Designing a minibinder against a long-chain fatty acid–CoA ligase

The target is a long-chain fatty acid–CoA ligase from Streptomyces globisporus, or possibly one domain of it. Its binding site is largely helical, with contributions from loops and a strand. Nothing here has been assayed: the structures and all effects on binding are a model's predictions.

Target sequence: MLDADGWLRTGDLGHLDEDGYLFITGRCKDLIITSGGKNLTPSLTEFALQQSRFVSRAVMVGDRQPHPVALITLDTDELRGWAEREGVTLGPHPAREKRVRELVQEAVDTANAQLSRPARIRAFALLDEDFDVAGGLLTPSLKVRRPAVLTRYAPEIEALYGPG

Starting binder, 92 residues: SRELAIELGIAILIEEINASNDPAEQLEKVIQVVELFKKSKDDDLQELANVHALAVKTVLGTKDKKKAEKKLQALIDIVADVFEIYLKLKYN

This is the structural model for those sequences.
Amino acid sequence: MLDADGWLRTGDLGHLDEDGYLFITGRCKDLIITSGGKNLTPSLTEFALQQSRFVSRAVMVGDRQPHPVALITLDTDELRGWAEREGVTLGPHPAREKRVRELVQEAVDTANAQLSRPARIRAFALLDEDFDVAGGLLTPSLKVRRPAVLTRYAPEIEALYGPG
Amino acid sequence: SRELAIELGIAILIEEINASNDPAEQLEKVIQVVELFKKSKDDDLQELANVHALAVKTVLGTKDKKKAEKKLQALIDIVADVFEIYLKLKYN
């Protein structure tokens, strides 16, 4: 079924070009629209965040919200190496450590500097565990199952926007 | 037009990257894609330039060869996907 803009509802994002050829070229889950109407590409922001060696995965959240926020998991091997070099003792829950939050804040600031203002991450939550296939948060090809992540971490996401 | 020539050049480079089996060649061509993003006056392509330039620096700064190649592959996948989304949004 085509909508007014030529999009098909197939489970993957697709469209007909002006010559009538069907393309599976984008993904609905790969776009968010802020309450201000700006189209954002979560994969770009998530990729920018993941350029930090301390970030394992980032998931941008912000559909129909005034600004985007992020869920971030840690690369614990890189953190262990950093802690050894800096003489820092990490506890059993690195995501709860102030020093680790400061490292990730730096990563967020670096990524934000590359992004337009509407795409900038205003707040983030560090998650205690990385995503995996067994937990249902990654596909077997190790892609993030975005709807599953958003459902699993709904309380953390709500806390990032606060009461409002 | 100049903007169409830039966009075509990017599309051709992405096809060449996908056809290559040589990581050094792929990285060289990704760098050329970033340079073409920078030459555009389009704000969306400038944002792509900024993010992908950061990613190129990350690949170049990664000393572990296996990790560097993994990051390069992720960069290649993302540049193709986001450019396609850019074209869809601009021309649809």

The target's helices present hydrophobic L44, F47 and A48 alongside polar S43, Q51, T110 and Q114. Its loops add R27, D30, L31, T41, L115 and S116. The binder meets this surface with its third and fourth helices. Each design makes one mutation in the running best, which is initially the starting binder.

1. Problem: How does D81E alter the interaction between binder and target? Solution: The predicted interaction is greatly enhanced. In helix 4, D81 has no steady target contact, whereas glutamate hydrogen-bonds to target S43 in a shifted pose. Its extra reach probably allows a bond that outweighs the nearby like charge of target D30. D81E is carried forward.

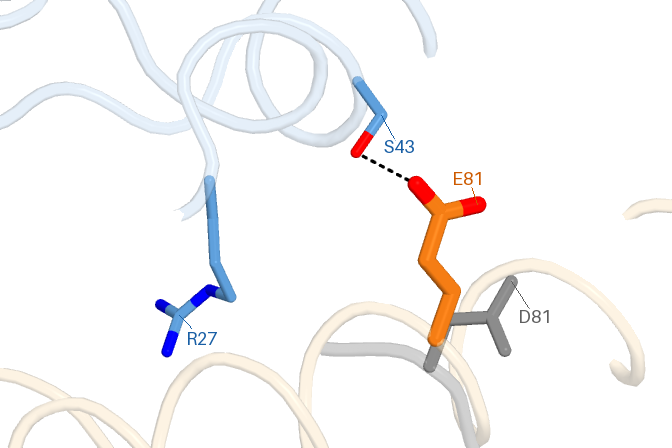
D81E with target R27 and S43, showing the old side chain in gray, the new one in orange and target residues in blue. Dashes in these pictures mark polar contacts in a single prediction; only those that persist from model to model count as bonds in the text.

2. Problem: Should the V82S design bind worse than the running best? Solution: Yes, it is predicted to bind worse. V82 in helix 4 rests against target L44, which serine only grazes. The pose shifts and binder I78 meets target S43, but this apparently cannot replace a hydrophobic partner for the leucine. Valine stays.

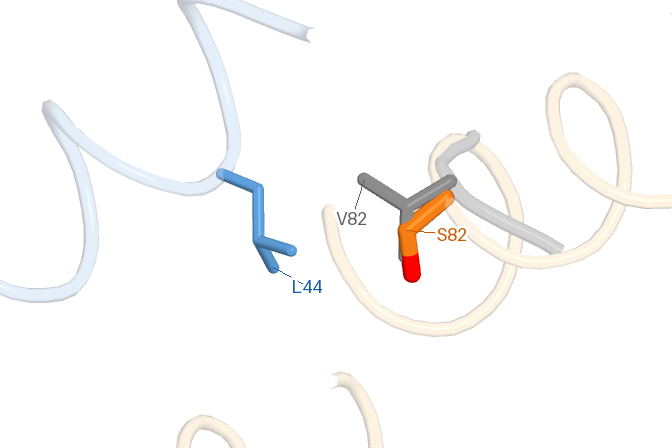
V82S beside target L44, with the old binder laid onto the new pose.

3. Problem: Does K88D improve binding? Solution: No, predicted binding stays about the same. K88 in helix 4 only brushes target R27, while aspartate forms a salt bridge with it and contacts target I24. The charges are better matched, yet no clear benefit follows, and K88 stays.

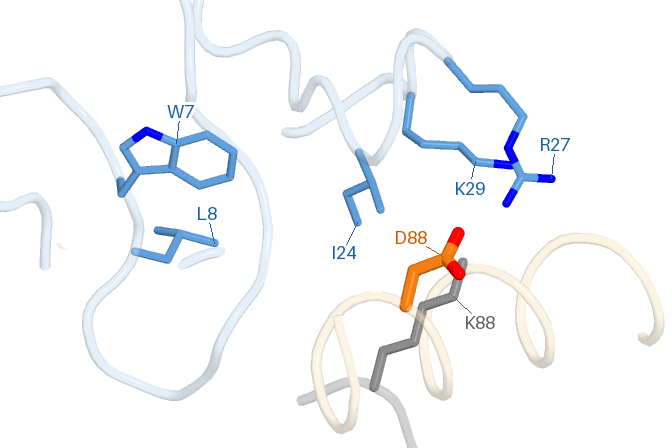
K88D with target W7, L8, I24, R27 and K29.

4. Problem: What does N92L do to the strength of the complex? Solution: Nothing notable is predicted. N92, in the loop that ends the binder, has no lasting target contact, while leucine reaches target L22. A chain end may be too mobile for that contact to matter. The mutation is not kept.

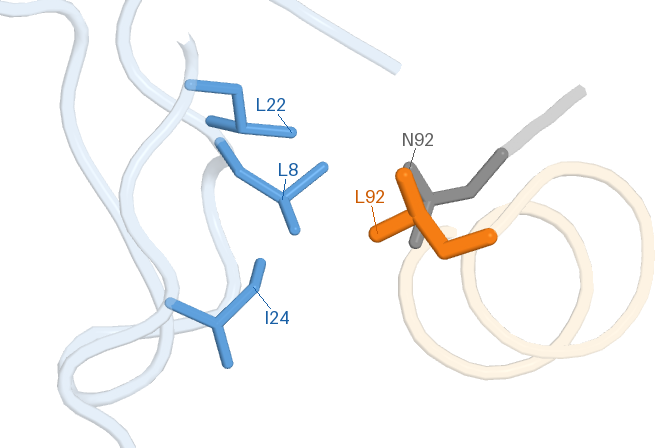
N92L with target L8, L22 and I24.

5. Problem: Would one expect N92I to bind less well than the running best? Solution: No, comparable binding is expected. Isoleucine also gives the last residue a contact with target L22, suggesting that hydrophobic packing here adds little with either shape. N92 stays.

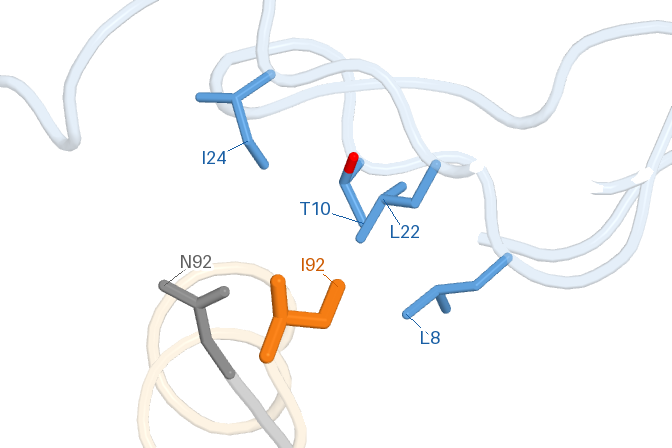
N92I with target L8, T10, L22 and I24, the old binder overlaid on the new pose.

6. Problem: How does L87E alter the interaction? Solution: The predicted interaction is greatly diminished. L87 in helix 4 has no steady target contact, and the glutamate design cannot be placed reliably, so contacts offer no explanation. A charge here might disturb the binder's own packing. L87 stays.

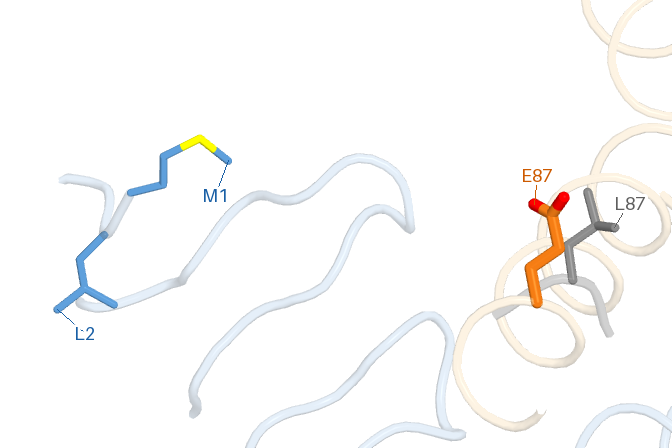
L87E with target M1 and L2.

7. Problem: Should I85L bind worse than the running best? Solution: Yes, it is predicted to bind far worse. I85 in helix 4 lies against target D30 and T41, and leucine keeps only T41. Since the two side chains are equal in size, the position of the branch probably matters. I85 stays.

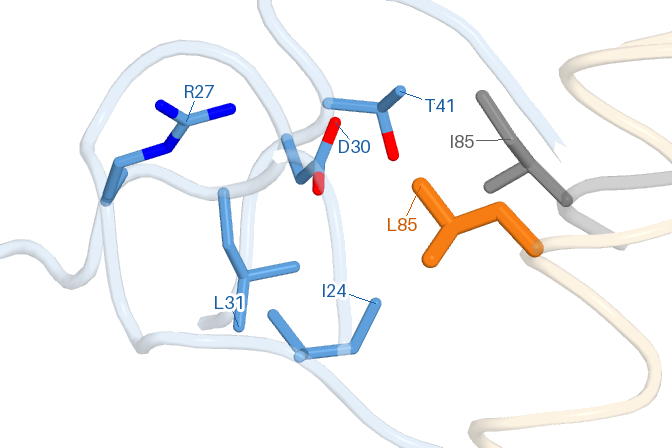
I85L with target I24, R27, D30, L31 and T41.

8. Problem: Does T58V improve binding? Solution: Yes, predicted binding goes up. Both side chains only skim target Q51 from helix 3, and binder L48 loses its contact with target L44, so the contacts do not explain the gain. Replacing a hydroxyl with a methyl may suit the binder's own packing. T58V joins D81E in the running best.

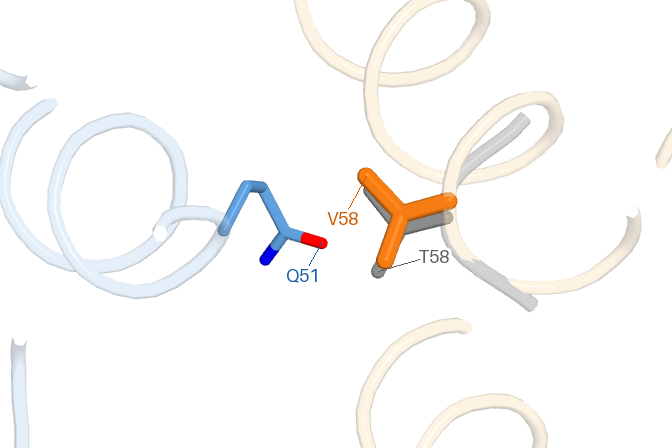
T58V beside target Q51.

9. Problem: With V58 in place, what does I85L do to the strength of the complex? Solution: It sharply weakens the modelled complex. Here isoleucine contacts target T41, and leucine adds target K29, but the pose shifts. Binder L89 leaves target L31 while binder L48 regains target L44. Leucine's shape may unseat this end of helix 4, and the mutation is dropped.

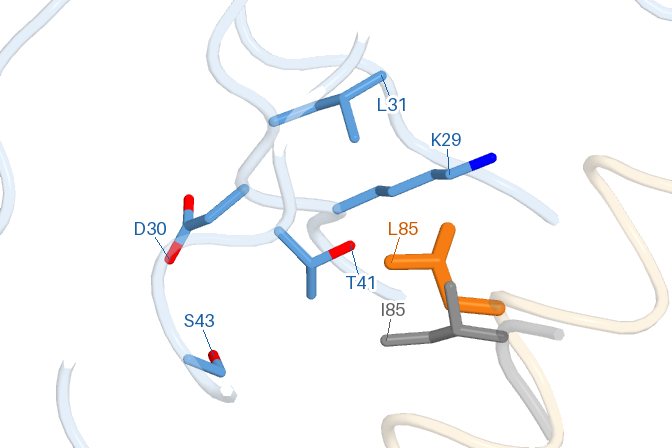
I85L with target K29, D30, L31, T41 and S43.

10. Problem: Would one expect L75F to bind less well than the running best? Solution: Yes, much weaker binding is expected. Either residue meets target F47 from helix 4, but with phenylalanine the pose moves, parting binder L89 from target L31 and returning binder L48 to target L44. The ring is probably too bulky for the existing fit. L75 stays.

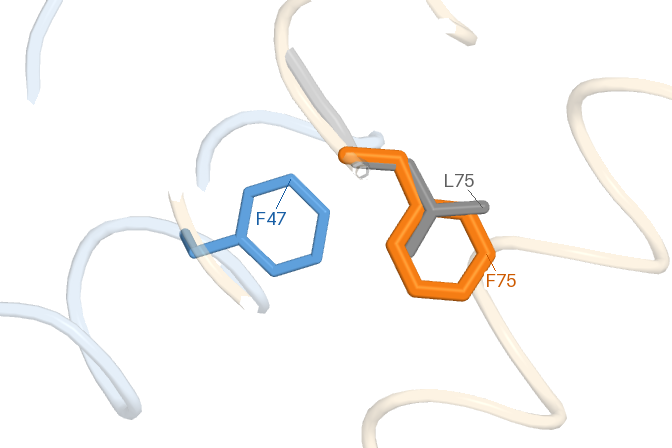
L75F beside target F47, the old binder overlaid on the new pose.

11. Problem: How does L89H alter the interaction? Solution: The computed interaction is greatly diminished. L89 in helix 4 nestles against target L31, whereas histidine makes only glancing contact with target L31, N39 and T41. The pose shifts and binder L48 regains target L44. A polar ring seems a poor substitute for packing between leucines, and L89 stays.

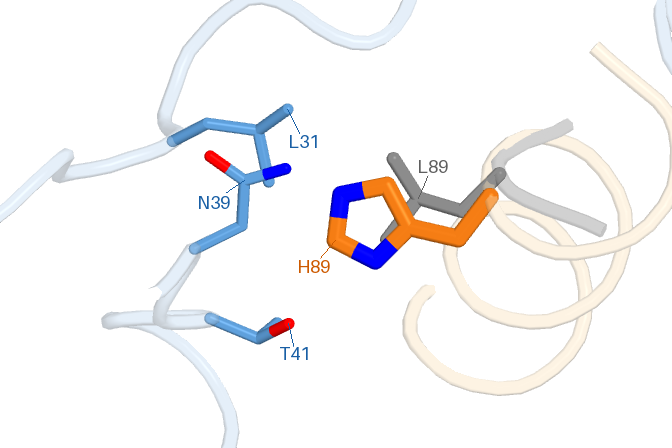
L89H with target L31, N39 and T41, the old binder overlaid on the new pose.

12. Problem: Should I31L bind worse than the running best? Solution: Yes, it is predicted to bind far worse. Neither residue contacts the target steadily from helix 2, yet the pose changes and binder L48 again meets target L44. The effect is presumably indirect, perhaps through the packing of the binder's helices. I31 stays.

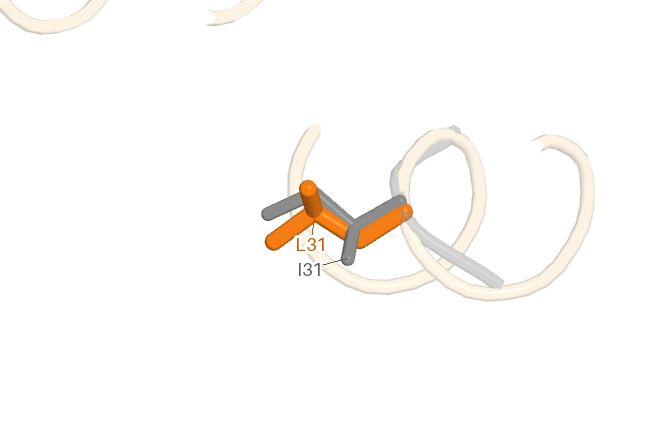
I31L, with the old binder overlaid on the new pose and no target residue close enough to draw.

13. Problem: Does A74W improve binding? Solution: No, predicted binding falls steeply. A74 in helix 4 lightly touches target F47, and the tryptophan design finds no dependable pose. There may simply be no room for so large a ring. A74 stays.

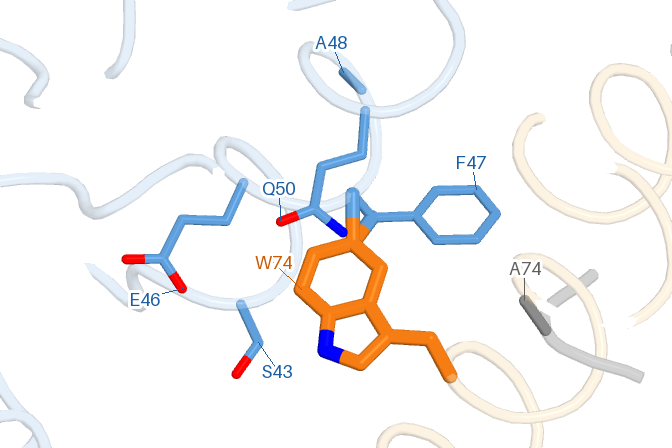
A74W with target S43, E46, F47, A48 and Q50.

14. Problem: What does E47Y do to the strength of the complex? Solution: It is predicted to weaken it severely. E47 in helix 3 lies against target L44 and L115 and hydrogen-bonds to both the backbone and side chain of target S116. With tyrosine the pose is uncertain, probably because a bulky neutral ring cannot reproduce the carboxylate's bonds. E47 stays.

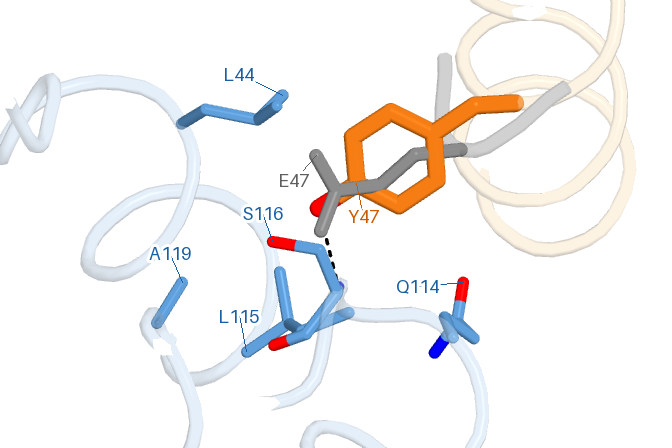
E47Y with target L44, Q114, L115, S116 and A119.

15. Problem: Would one expect L54T to bind less well than the running best? Solution: Yes, far weaker binding is expected. L54 in helix 3 spans target Q51, T110 and Q114, but threonine reaches only Q114. Binder V51 trades target A48 for F47, binder A55 loses target Q51, and binder L48 regains target L44. Leucine's longer nonpolar side chain likely helps seat the helix, and it stays.

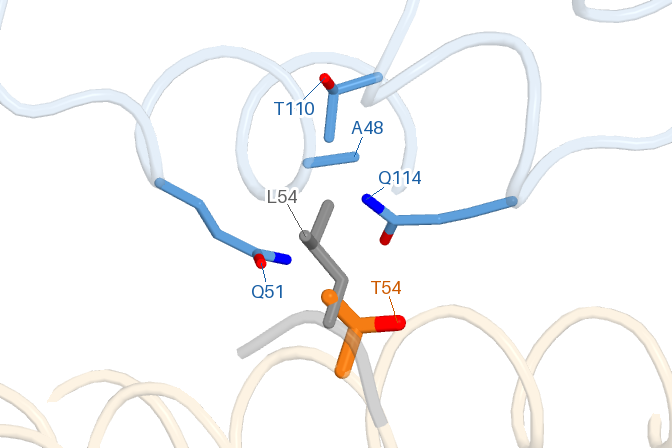
L54T with target A48, Q51, T110 and Q114.

16. Problem: How does V82T alter the interaction? Solution: The predicted interaction is greatly diminished. Valine presses against target L44, while the similarly shaped threonine yields no trustworthy pose. As with serine, a hydroxyl appears unwelcome beside this leucine. V82 stays.

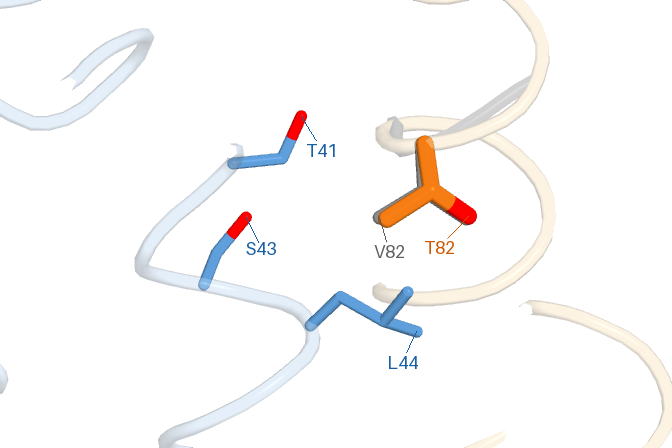
V82T with target T41, S43 and L44, the variant overlaid on the earlier design's pose.

17. Problem: Should I78N bind worse than the running best? Solution: No, it is predicted to bind better. I78 in helix 4 sits against target S43 and F47. Asparagine keeps the F47 contact and hydrogen-bonds to the backbone and side chain of S43, while binder H52 also gains contact with F47. The amide probably satisfies polar groups that isoleucine could only cover. I78N is carried forward.

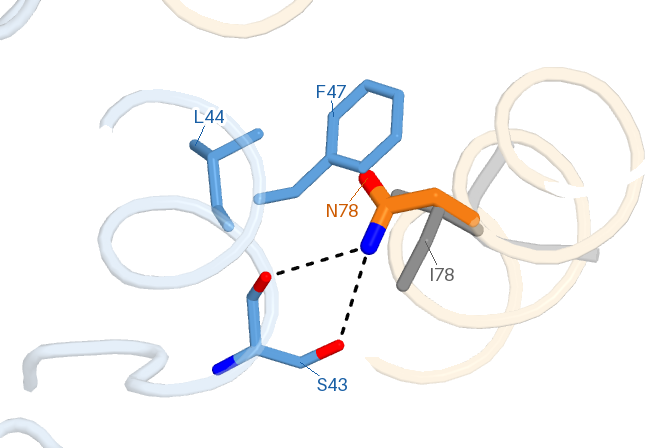
I78N with target S43, L44 and F47.

18. Problem: Does I85V improve binding? Solution: No, predicted binding stays about the same. Isoleucine here contacts target D30 and T41, and valine keeps only T41. Losing D30 is therefore unlikely to explain leucine's results. Branching at the beta carbon, which valine shares with isoleucine, is the more plausible requirement. I85 stays.

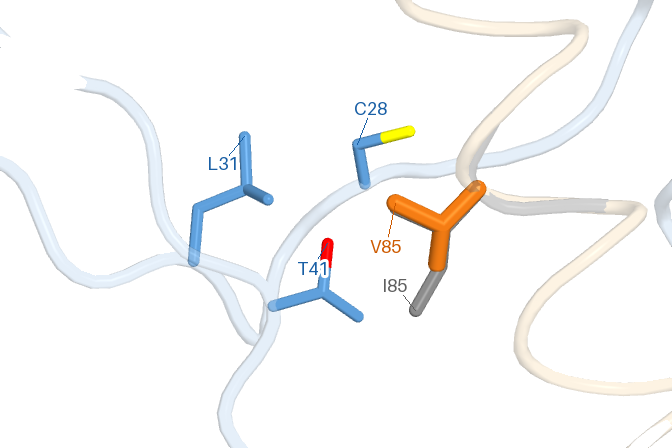
I85V with target C28, L31 and T41, the old binder overlaid on the new pose.

The best design overall carries D81E, T58V and I78N. It has a confidently modelled interface and is predicted to bind far better than the start.

Final sequence: SRELAIELGIAILIEEINASNDPAEQLEKVIQVVELFKKSKDDDLQELANVHALAVKVVLGTKDKKKAEKKLQALIDNVAEVFEIYLKLKYN

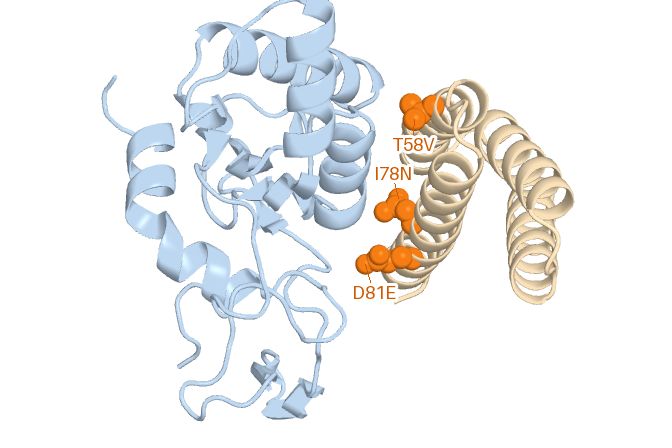
The final complex, with the target in pale blue, the binder in pale orange and the side chains from D81E, T58V and I78N as orange spheres.

The predictions favor a binder that covers target L44 and F47 with modest hydrophobic side chains: V51 and V82 against the leucine, and A55 and L75 against the phenylalanine. Further out, they favor leucine at binder position 54 to span target Q51, T110 and Q114, isoleucine or valine at 85 against target T41, and leucine at 89 against target L31. Valine is preferred to threonine at binder position 58, for no evident reason at the interface.

Polar side chains are favored where they reach the target's serines, with binder E47 bonding to S116 and binder N78 and E81 bonding to S43. New contacts from binder positions 88 and 92 bring no clear predicted gain. The predictions argue against large rings at binder positions 47, 74 and 75, hydroxyls at 54 and 82, leucine at 85 and histidine at 89. They also favor keeping binder I31 and L87, although neither steadily touches the target.